An aspartate in a loop, with other acidic side chains gathered around it, marked the binding site on this ribonuclease H from Strongyloidea. Enzymes of this family cut the RNA strand of RNA–DNA hybrids. The binder was a 72-residue minibinder. Every structure and effect described here came from a structural model and remains a prediction, plausible but untested by experiment.

Target sequence, possibly one domain of the protein: MYVIILKAGYGVYWGSGHTDNTCGPVHGAATNNRGELLAVDVALKQAINKQMGCIIVRTDSQLLMKSMDTYMDTWKRNSWKTSTGGDVKNQDLLRSIDESSRRIHVKFEYVPGHSGDVGNDAADELARRGAQMYRSNGS

Starting binder: QSPAEELRQDIRDAAAYVKRRARGYSPAERRAMYIDNAEQLRDAPDAMGVILSDAEVARIVRRIERIDNGLD

The binder's first helix lay across the target's acidic Glu36, Asp60 and Asp124, with binder Tyr17 against the target's Asn32, Glu36, Asp60 and Ser61. Its second helix ran past the target's Thr31 and Asn33 toward Leu63 and Tyr71. Each mutant was made from, and compared with, the best design so far, called the parent sequence.

## Mutant 1: positions 36 and 40

The first mutant had glutamate in place of Asp36 and arginine in place of Gln40, both in the binder's second helix. Asp36 had rested on the target's Thr31 and formed a salt bridge with Lys89, while Gln40 had only brushed Asn33, Leu63 and Lys89.

The pair was predicted to be harmful and was dropped. The model could not place this binder reliably. Arginine may have been repelled by the target's Lys89, or the longer glutamate may have fitted poorly, but the effects could not be separated.

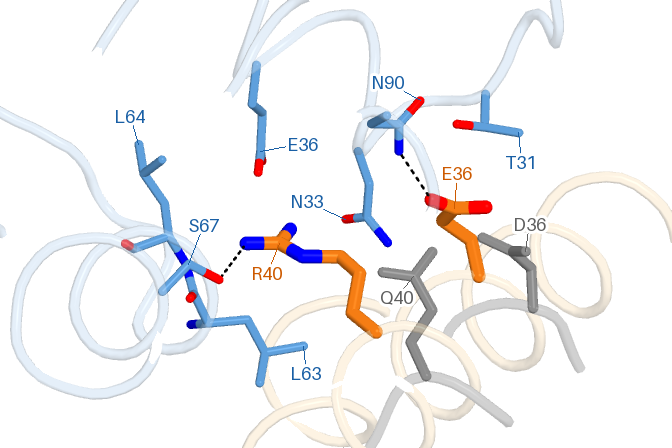
Glutamate in place of Asp36 and arginine in place of Gln40 near the target's Thr31, Asn33 and Leu63, with old side chains gray, new ones orange and target residues blue. Here and below, any dashes link polar atoms that lie close in one sampled model; a bond that most other predictions lack is treated as absent in the text.

## Mutant 2: position 10

Asparagine in place of Asp10 removed a charge from the binder's first helix, where the aspartate had made a salt bridge with the target's Lys66.

This was predicted to be harmless but no improvement, so the parent sequence stayed. Asn10 hardly reached Lys66, and binder Met48 gained contact with the target's Ser83. The salt bridge was apparently dispensable, perhaps because binder Asp46 also paired with that lysine.

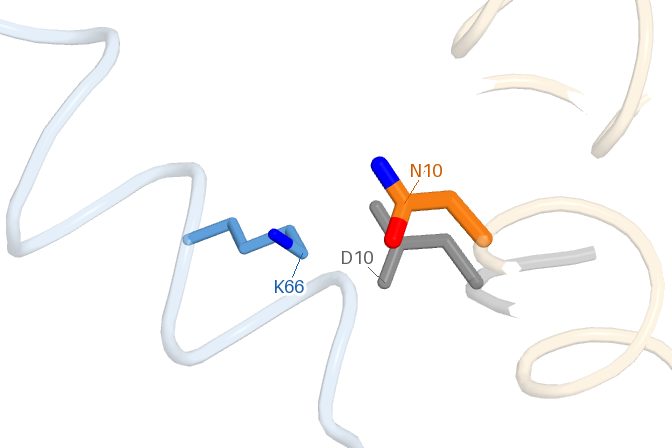
Asparagine in place of Asp10, shown with the target's Lys66.

## Mutant 3: position 37

In the binder's second helix, Asn37 had hydrogen-bonded to the target's Asn32 and Asn33. This mutant put threonine in its place.

The predicted effect was neutral, and the substitution was not kept. Thr37 still bonded to Asn33, and the binder shifted so that its Tyr25 bonded to Asn32 and its Glu6 paired with Lys66. The salt bridge from binder Asp36 to the target's Lys89 was among the losses, which probably balanced the gains.

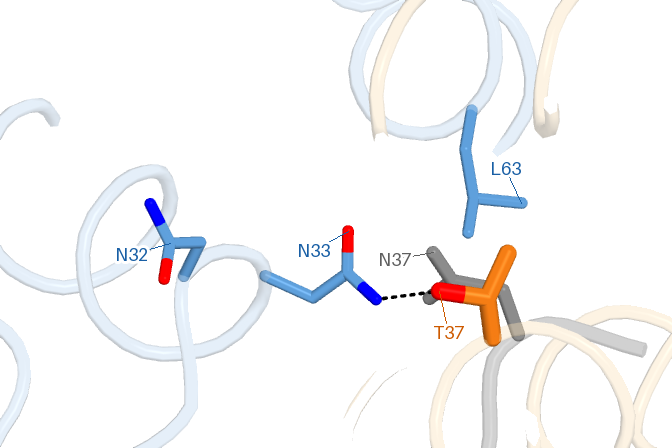
Threonine in place of Asn37, beside the target's Asn32, Asn33 and Leu63.

## Mutant 4: position 25

Phenylalanine in place of Tyr25 removed a hydroxyl from the loop after the binder's first helix. The tyrosine had lain against the target's Lys7 and Ala8 and hydrogen-bonded to the backbone of Lys7.

Losing the hydroxyl was predicted to be harmless, with no gain to carry forward. Phe25 still leaned on Lys7, suggesting that the ring mattered more than the hydrogen bond.

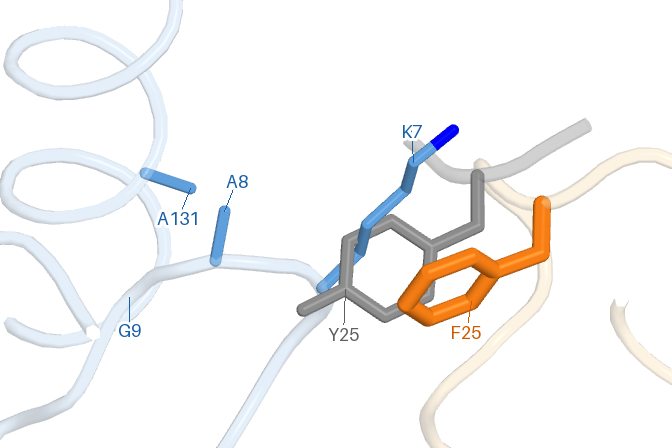
Phenylalanine in place of Tyr25, near the target's Lys7, Ala8 and Gly9.

## Mutant 5: position 32

Leucine in place of Ala32 enlarged a side chain in the binder's second helix that had just grazed the target's Leu6.

It made no real predicted difference, and alanine stayed. The leucine found no lasting partner on the target. Binder Asp36 gained a hydrogen bond to Thr31, while binder Asp13 and Tyr17 lost some packing. The extra hydrophobic bulk seemed to have no pocket to fill.

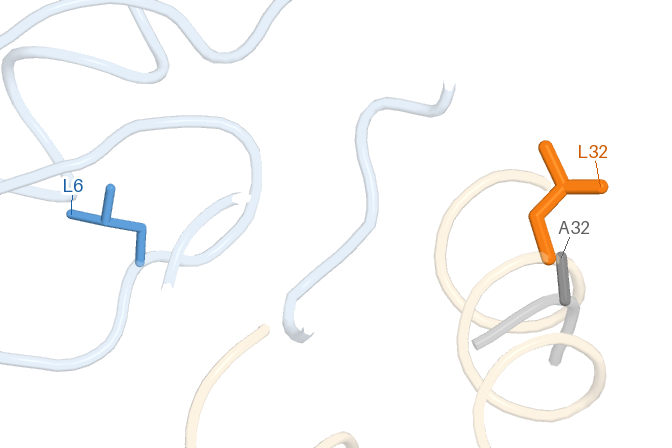
Leucine in place of Ala32, shown with the target's Leu6.

## Mutant 6: positions 21 and 36

This mutant carried histidine in place of both Arg21 and Asp36. From the binder's first helix, Arg21 had formed salt bridges with the target's Glu36, Asp60 and Asp124 and a hydrogen bond with Asn120. Binder Asp36 had touched Thr31 and paired with Lys89.

Together they were predicted to be harmful, and neither was kept. No dependable bound arrangement emerged. Histidine is bulky and mostly uncharged at neutral pH, so it may have suited neither site, though either substitution could have been responsible.

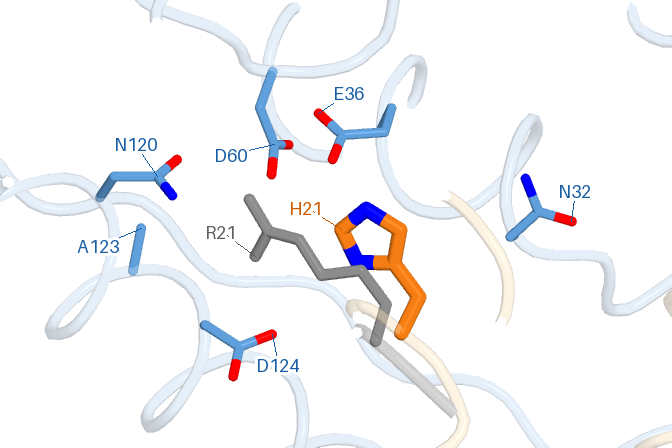
Histidine in place of Arg21, overlaid on the parent's pose near the target's Glu36, Asp60 and Asp124.

## Mutant 7: positions 21 and 29

Glutamate in place of Arg21 and lysine in place of Glu29 reversed two binder charges. Arg21 had engaged the target's acidic cluster, and Glu29, in the second helix, had skimmed Leu6, Lys7 and Arg135.

The double reversal was predicted to be harmful, leaving the parent sequence unchanged. The binder's placement became uncertain. Each new side chain would have faced like charges on the target, so repulsion at either site was a plausible cause.

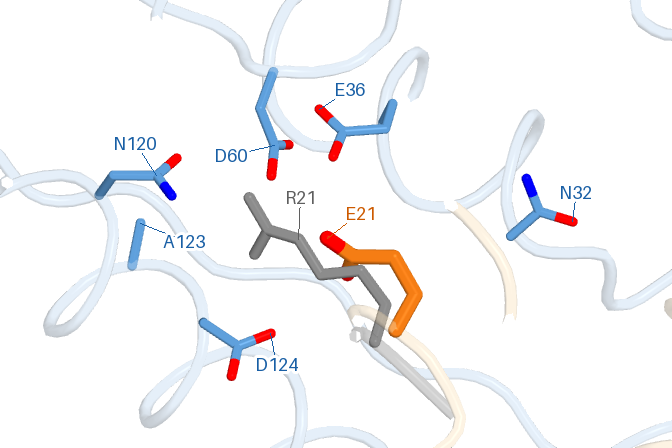
Glutamate in place of Arg21, overlaid on the parent's pose near the target's Glu36, Asp60 and Asp124.

## Mutant 8: positions 37 and 40

Arginine went in place of both Asn37 and Gln40 in the binder's second helix. Asn37 had bonded to the target's Asn32 and Asn33, and Gln40 had lightly met Asn33, Leu63 and Lys89.

This combination was predicted to be harmful and was set aside. The model again settled on no trustworthy complex. Long, positive side chains may have crowded the surface near the target's Lys89. Arg40 was shared with the first mutant, which made it a suspect, but it was never tried alone.

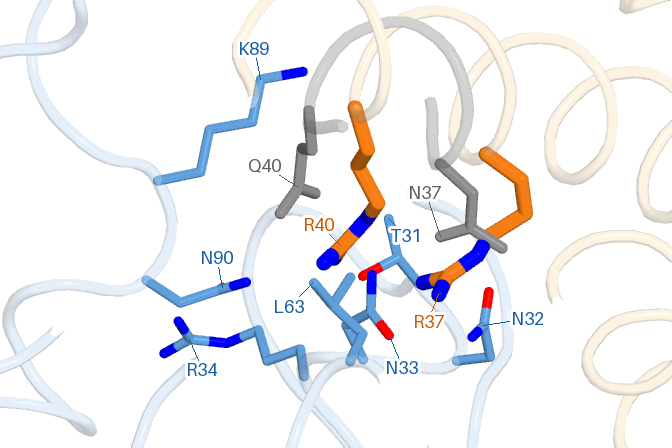
Arginine in place of Asn37 and Gln40, overlaid on the parent's pose near the target's Asn32, Asn33, Leu63 and Lys89.

## Mutant 9: position 20

Tyrosine in place of Arg20 put an aromatic ring on the binder's first helix. The arginine had formed a salt bridge with the target's Asp60, bonded to its backbone, and lain against Gly113 and His114.

The substitution was predicted to be very helpful, and this mutant became the parent sequence. Tyr20 rested on the target's Gly113 and Asp124 and hydrogen-bonded to Asp121. The binder shifted: its Arg23 paired with Asp124, its Arg21 gained contact with Asn32 and a backbone hydrogen bond to Arg128, and its Tyr25 drew away from Lys7. A flat ring can lie close against glycine while its hydroxyl serves a carboxylate. That fit, along with the new seating, probably outweighed the lost salt bridge.

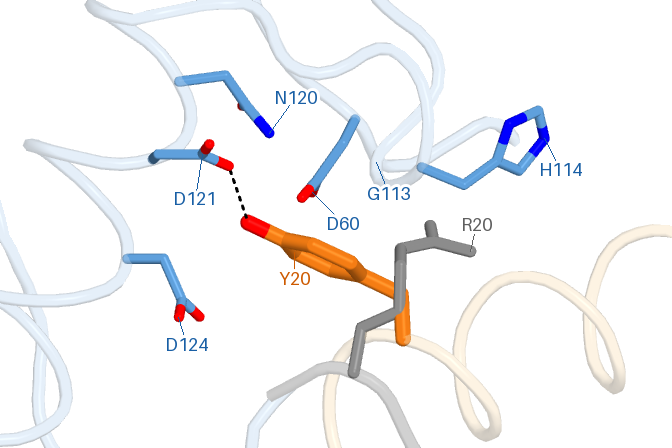
Tyrosine in place of Arg20, among the target's Asp60, Gly113, His114, Asp121 and Asp124.

## Mutant 10: positions 27 and 40

Alanine went in place of both Pro27 and Gln40 in the binder's second helix. Pro27 had made no persistent target contact, while Gln40 by now pressed against the target's Asn33, Leu63 and Lys89.

The pair was predicted to be helpful, and both were carried forward. Ala27 stayed clear of the target, and Ala40 touched only Leu63. Binder Glu39 took over from Asp43 as the partner of the target's Lys89. A small nonpolar group may have suited Leu63, or replacing proline may have altered the start of the helix, so neither substitution could take the credit alone.

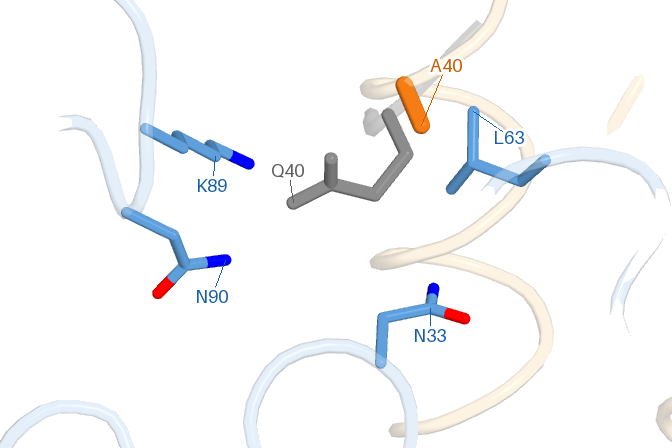
Alanine in place of Gln40, near the target's Asn33, Leu63 and Lys89.

## Mutant 11: position 25

Methionine in place of Tyr25 made this binder loop residue flexible and nonaromatic. In the current parent sequence, the tyrosine had only glancing contact with the target's Lys7, Asn32, Arg128 and Ala131.

The change was predicted to be severely harmful, and tyrosine stayed. Met25 merely brushed Lys7. Such faint contacts did not explain so large a loss. Since phenylalanine had been tolerated in an earlier parent, the ring may have supported the shape of the binder's loop.

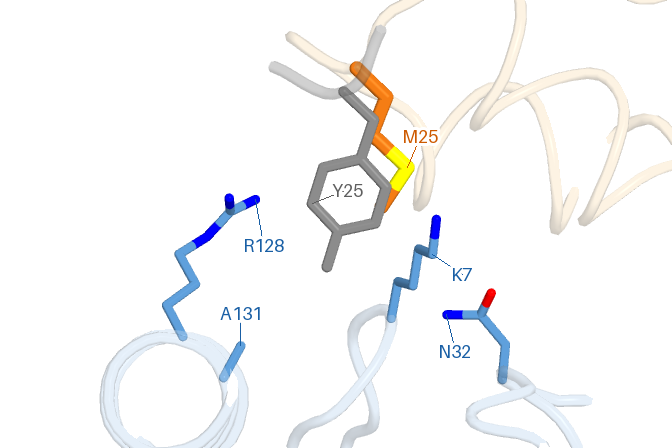
Methionine in place of Tyr25, near the target's Lys7, Asn32, Arg128 and Ala131.

## Mutant 12: position 21

Here asparagine stood in place of binder Arg21. The arginine had formed salt bridges with the target's Glu36, Asp60 and Asp124, touched Asn32, and bonded through its own backbone to Arg128.

The substitution was predicted to be harmless, though without benefit, and arginine was retained. Asn21 hydrogen-bonded to Asp60 and kept the backbone bond. Binder Tyr25 and Asp36 gained hydrogen bonds to the target's Asn32 and Thr31. Positive charge thus appeared optional in this parent, and the earlier histidine and glutamate results could not be blamed simply on its loss.

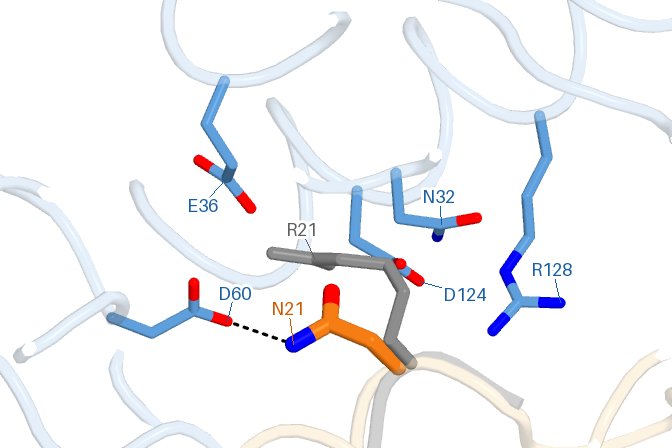
Asparagine in place of Arg21, facing the target's Glu36, Asp60, Asp124 and Arg128.

## Mutant 13: position 23

Lysine in place of Arg23 preserved a positive charge in the binder's loop. The arginine had paired with the target's Asp124 and made a backbone hydrogen bond to Arg128, whose like charge lay close by.

Conservative as it was, the swap was predicted to be harmful and was discarded. Lys23 kept the backbone bond but lost the salt bridge. Arginine's longer reach and broad guanidinium group probably engaged Asp124 in a way that lysine could not.

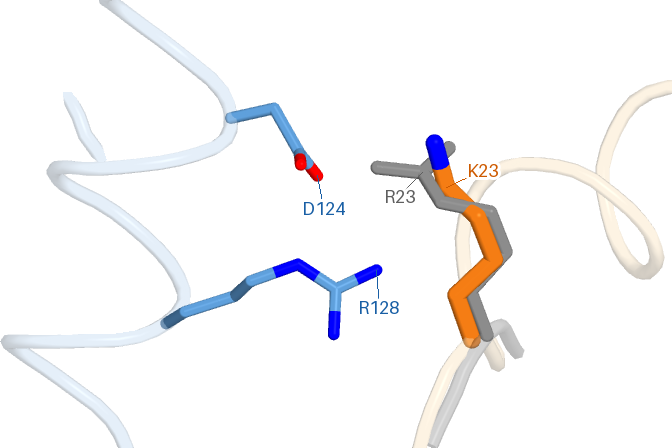
Lysine in place of Arg23, beside the target's Asp124 and Arg128.

## Mutant 14: position 29

Tyrosine in place of Glu29 added a ring to the binder's second helix, where the glutamate had scarcely met the target's Lys7.

The mutant was predicted to be strongly harmful and went no further. Tyr29 lay against the target's Leu6 and Lys7 and bonded to the Lys7 backbone, but the binder moved. Although its Asp46 gained contact with Tyr71, its Asp10, Asp13 and Tyr17 lost interactions with the target's Lys66, Gln62 and Glu36, respectively. The new contacts at the edge seemed to come at the expense of the first helix.

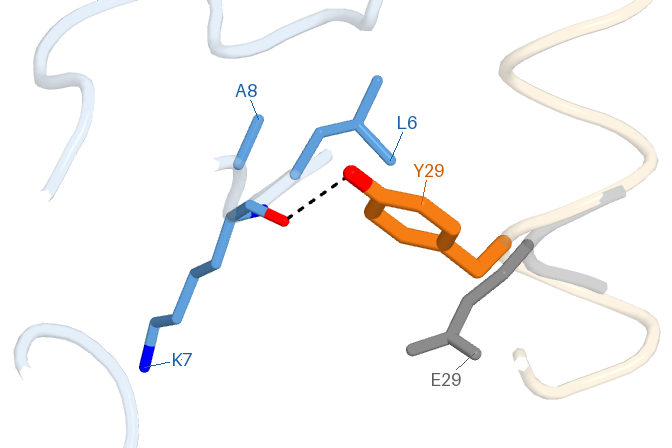
Tyrosine in place of Glu29, against the target's Leu6, Lys7 and Ala8.

## Mutant 15: position 44

Glycine in place of Ala44 removed a methyl group from the binder's second helix, where it had rested on the target's Tyr71.

Trimming it was predicted to be helpful, and the mutant became the parent sequence. Gly44 only grazed Tyr71 and Trp75, but binder Asp43 now lay against Trp75 and regained the salt bridge to Lys89 from Glu39. Binder Glu6 paired with Lys66, while binder Met33 and Asp36 lost contacts with the target's Asn32 and Asn33. Glycine usually costs helix stability, but here it probably let the backbone settle closer to the aromatic surface.

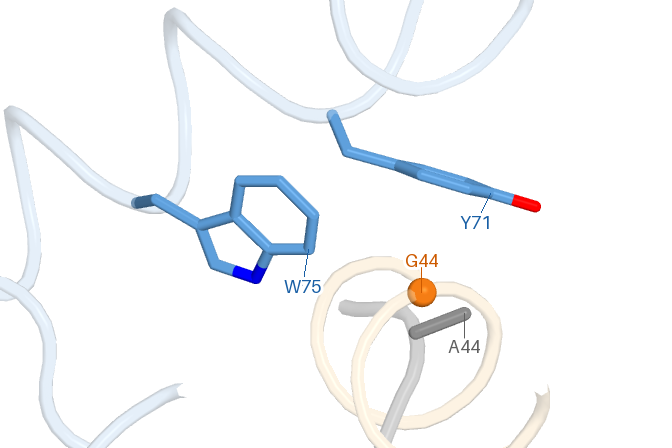
Glycine in place of Ala44, next to the target's Tyr71 and Trp75.

## Mutant 16: position 44

Asparagine in place of Gly44 put a polar side chain where the binder had lightly touched the target's Tyr71 and Trp75.

This was predicted to be very harmful, so glycine stayed. The model found no convincing way to seat the binder. With glycine favored over both alanine and asparagine, lack of room was the likely reason.

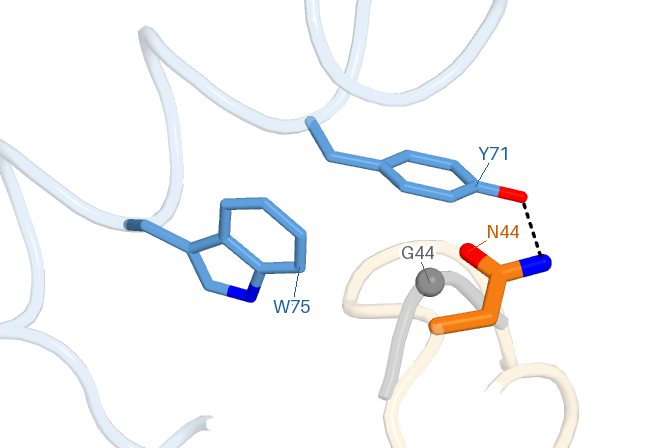
Asparagine in place of Gly44, shown with the target's Tyr71 and Trp75.

## What the target wanted

The best design was mutant 15, which had a confidently modelled interface and was predicted to be far better than the start. It carried tyrosine in place of Arg20, alanine in place of Pro27 and Gln40, and glycine in place of Ala44.

Final binder: QSPAEELRQDIRDAAAYVKYRARGYSAAERRAMYIDNAEALRDGPDAMGVILSDAEVARIVRRIERIDNGLD

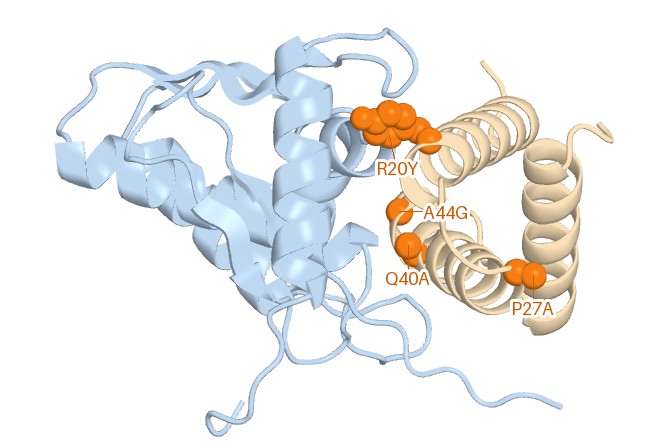
The final complex, with the target pale blue, the binder pale orange and side chains that differ from the start as orange spheres.

Around the target's acidic cluster, the predictions favored tyrosine at binder position 20, lying on Gly113 and bonding to Asp121, and arginine at 23 to reach Asp124. Position 21 accepted arginine or asparagine as a hydrogen-bond donor to Asp60, and position 25 appeared to need an aromatic ring. Binder Tyr17 sat centrally against the target's Glu36, Asp60 and Ser61, but was never varied.

Along the second helix, the predictions favored small residues: glycine at binder position 44, facing the target's Tyr71 and Trp75, and, less certainly, alanine at 40, facing Leu63. The rest of that contact came from binder Asp43 on the target's Trp75 and Lys89, Asp46 on Thr82 and Ser83, Ala47 on Thr74 and Trp75, and Met48 on Thr70 and Tyr71, none of them varied. Binder positions 10, 32 and 37 each tolerated the one substitution tried there alone.

The predictions argued against lysine at binder position 23, methionine at 25, tyrosine at 29 and added bulk at 44. On the weaker evidence of paired substitutions, they also discouraged an acid facing the target's acidic cluster and arginine near its Lys89.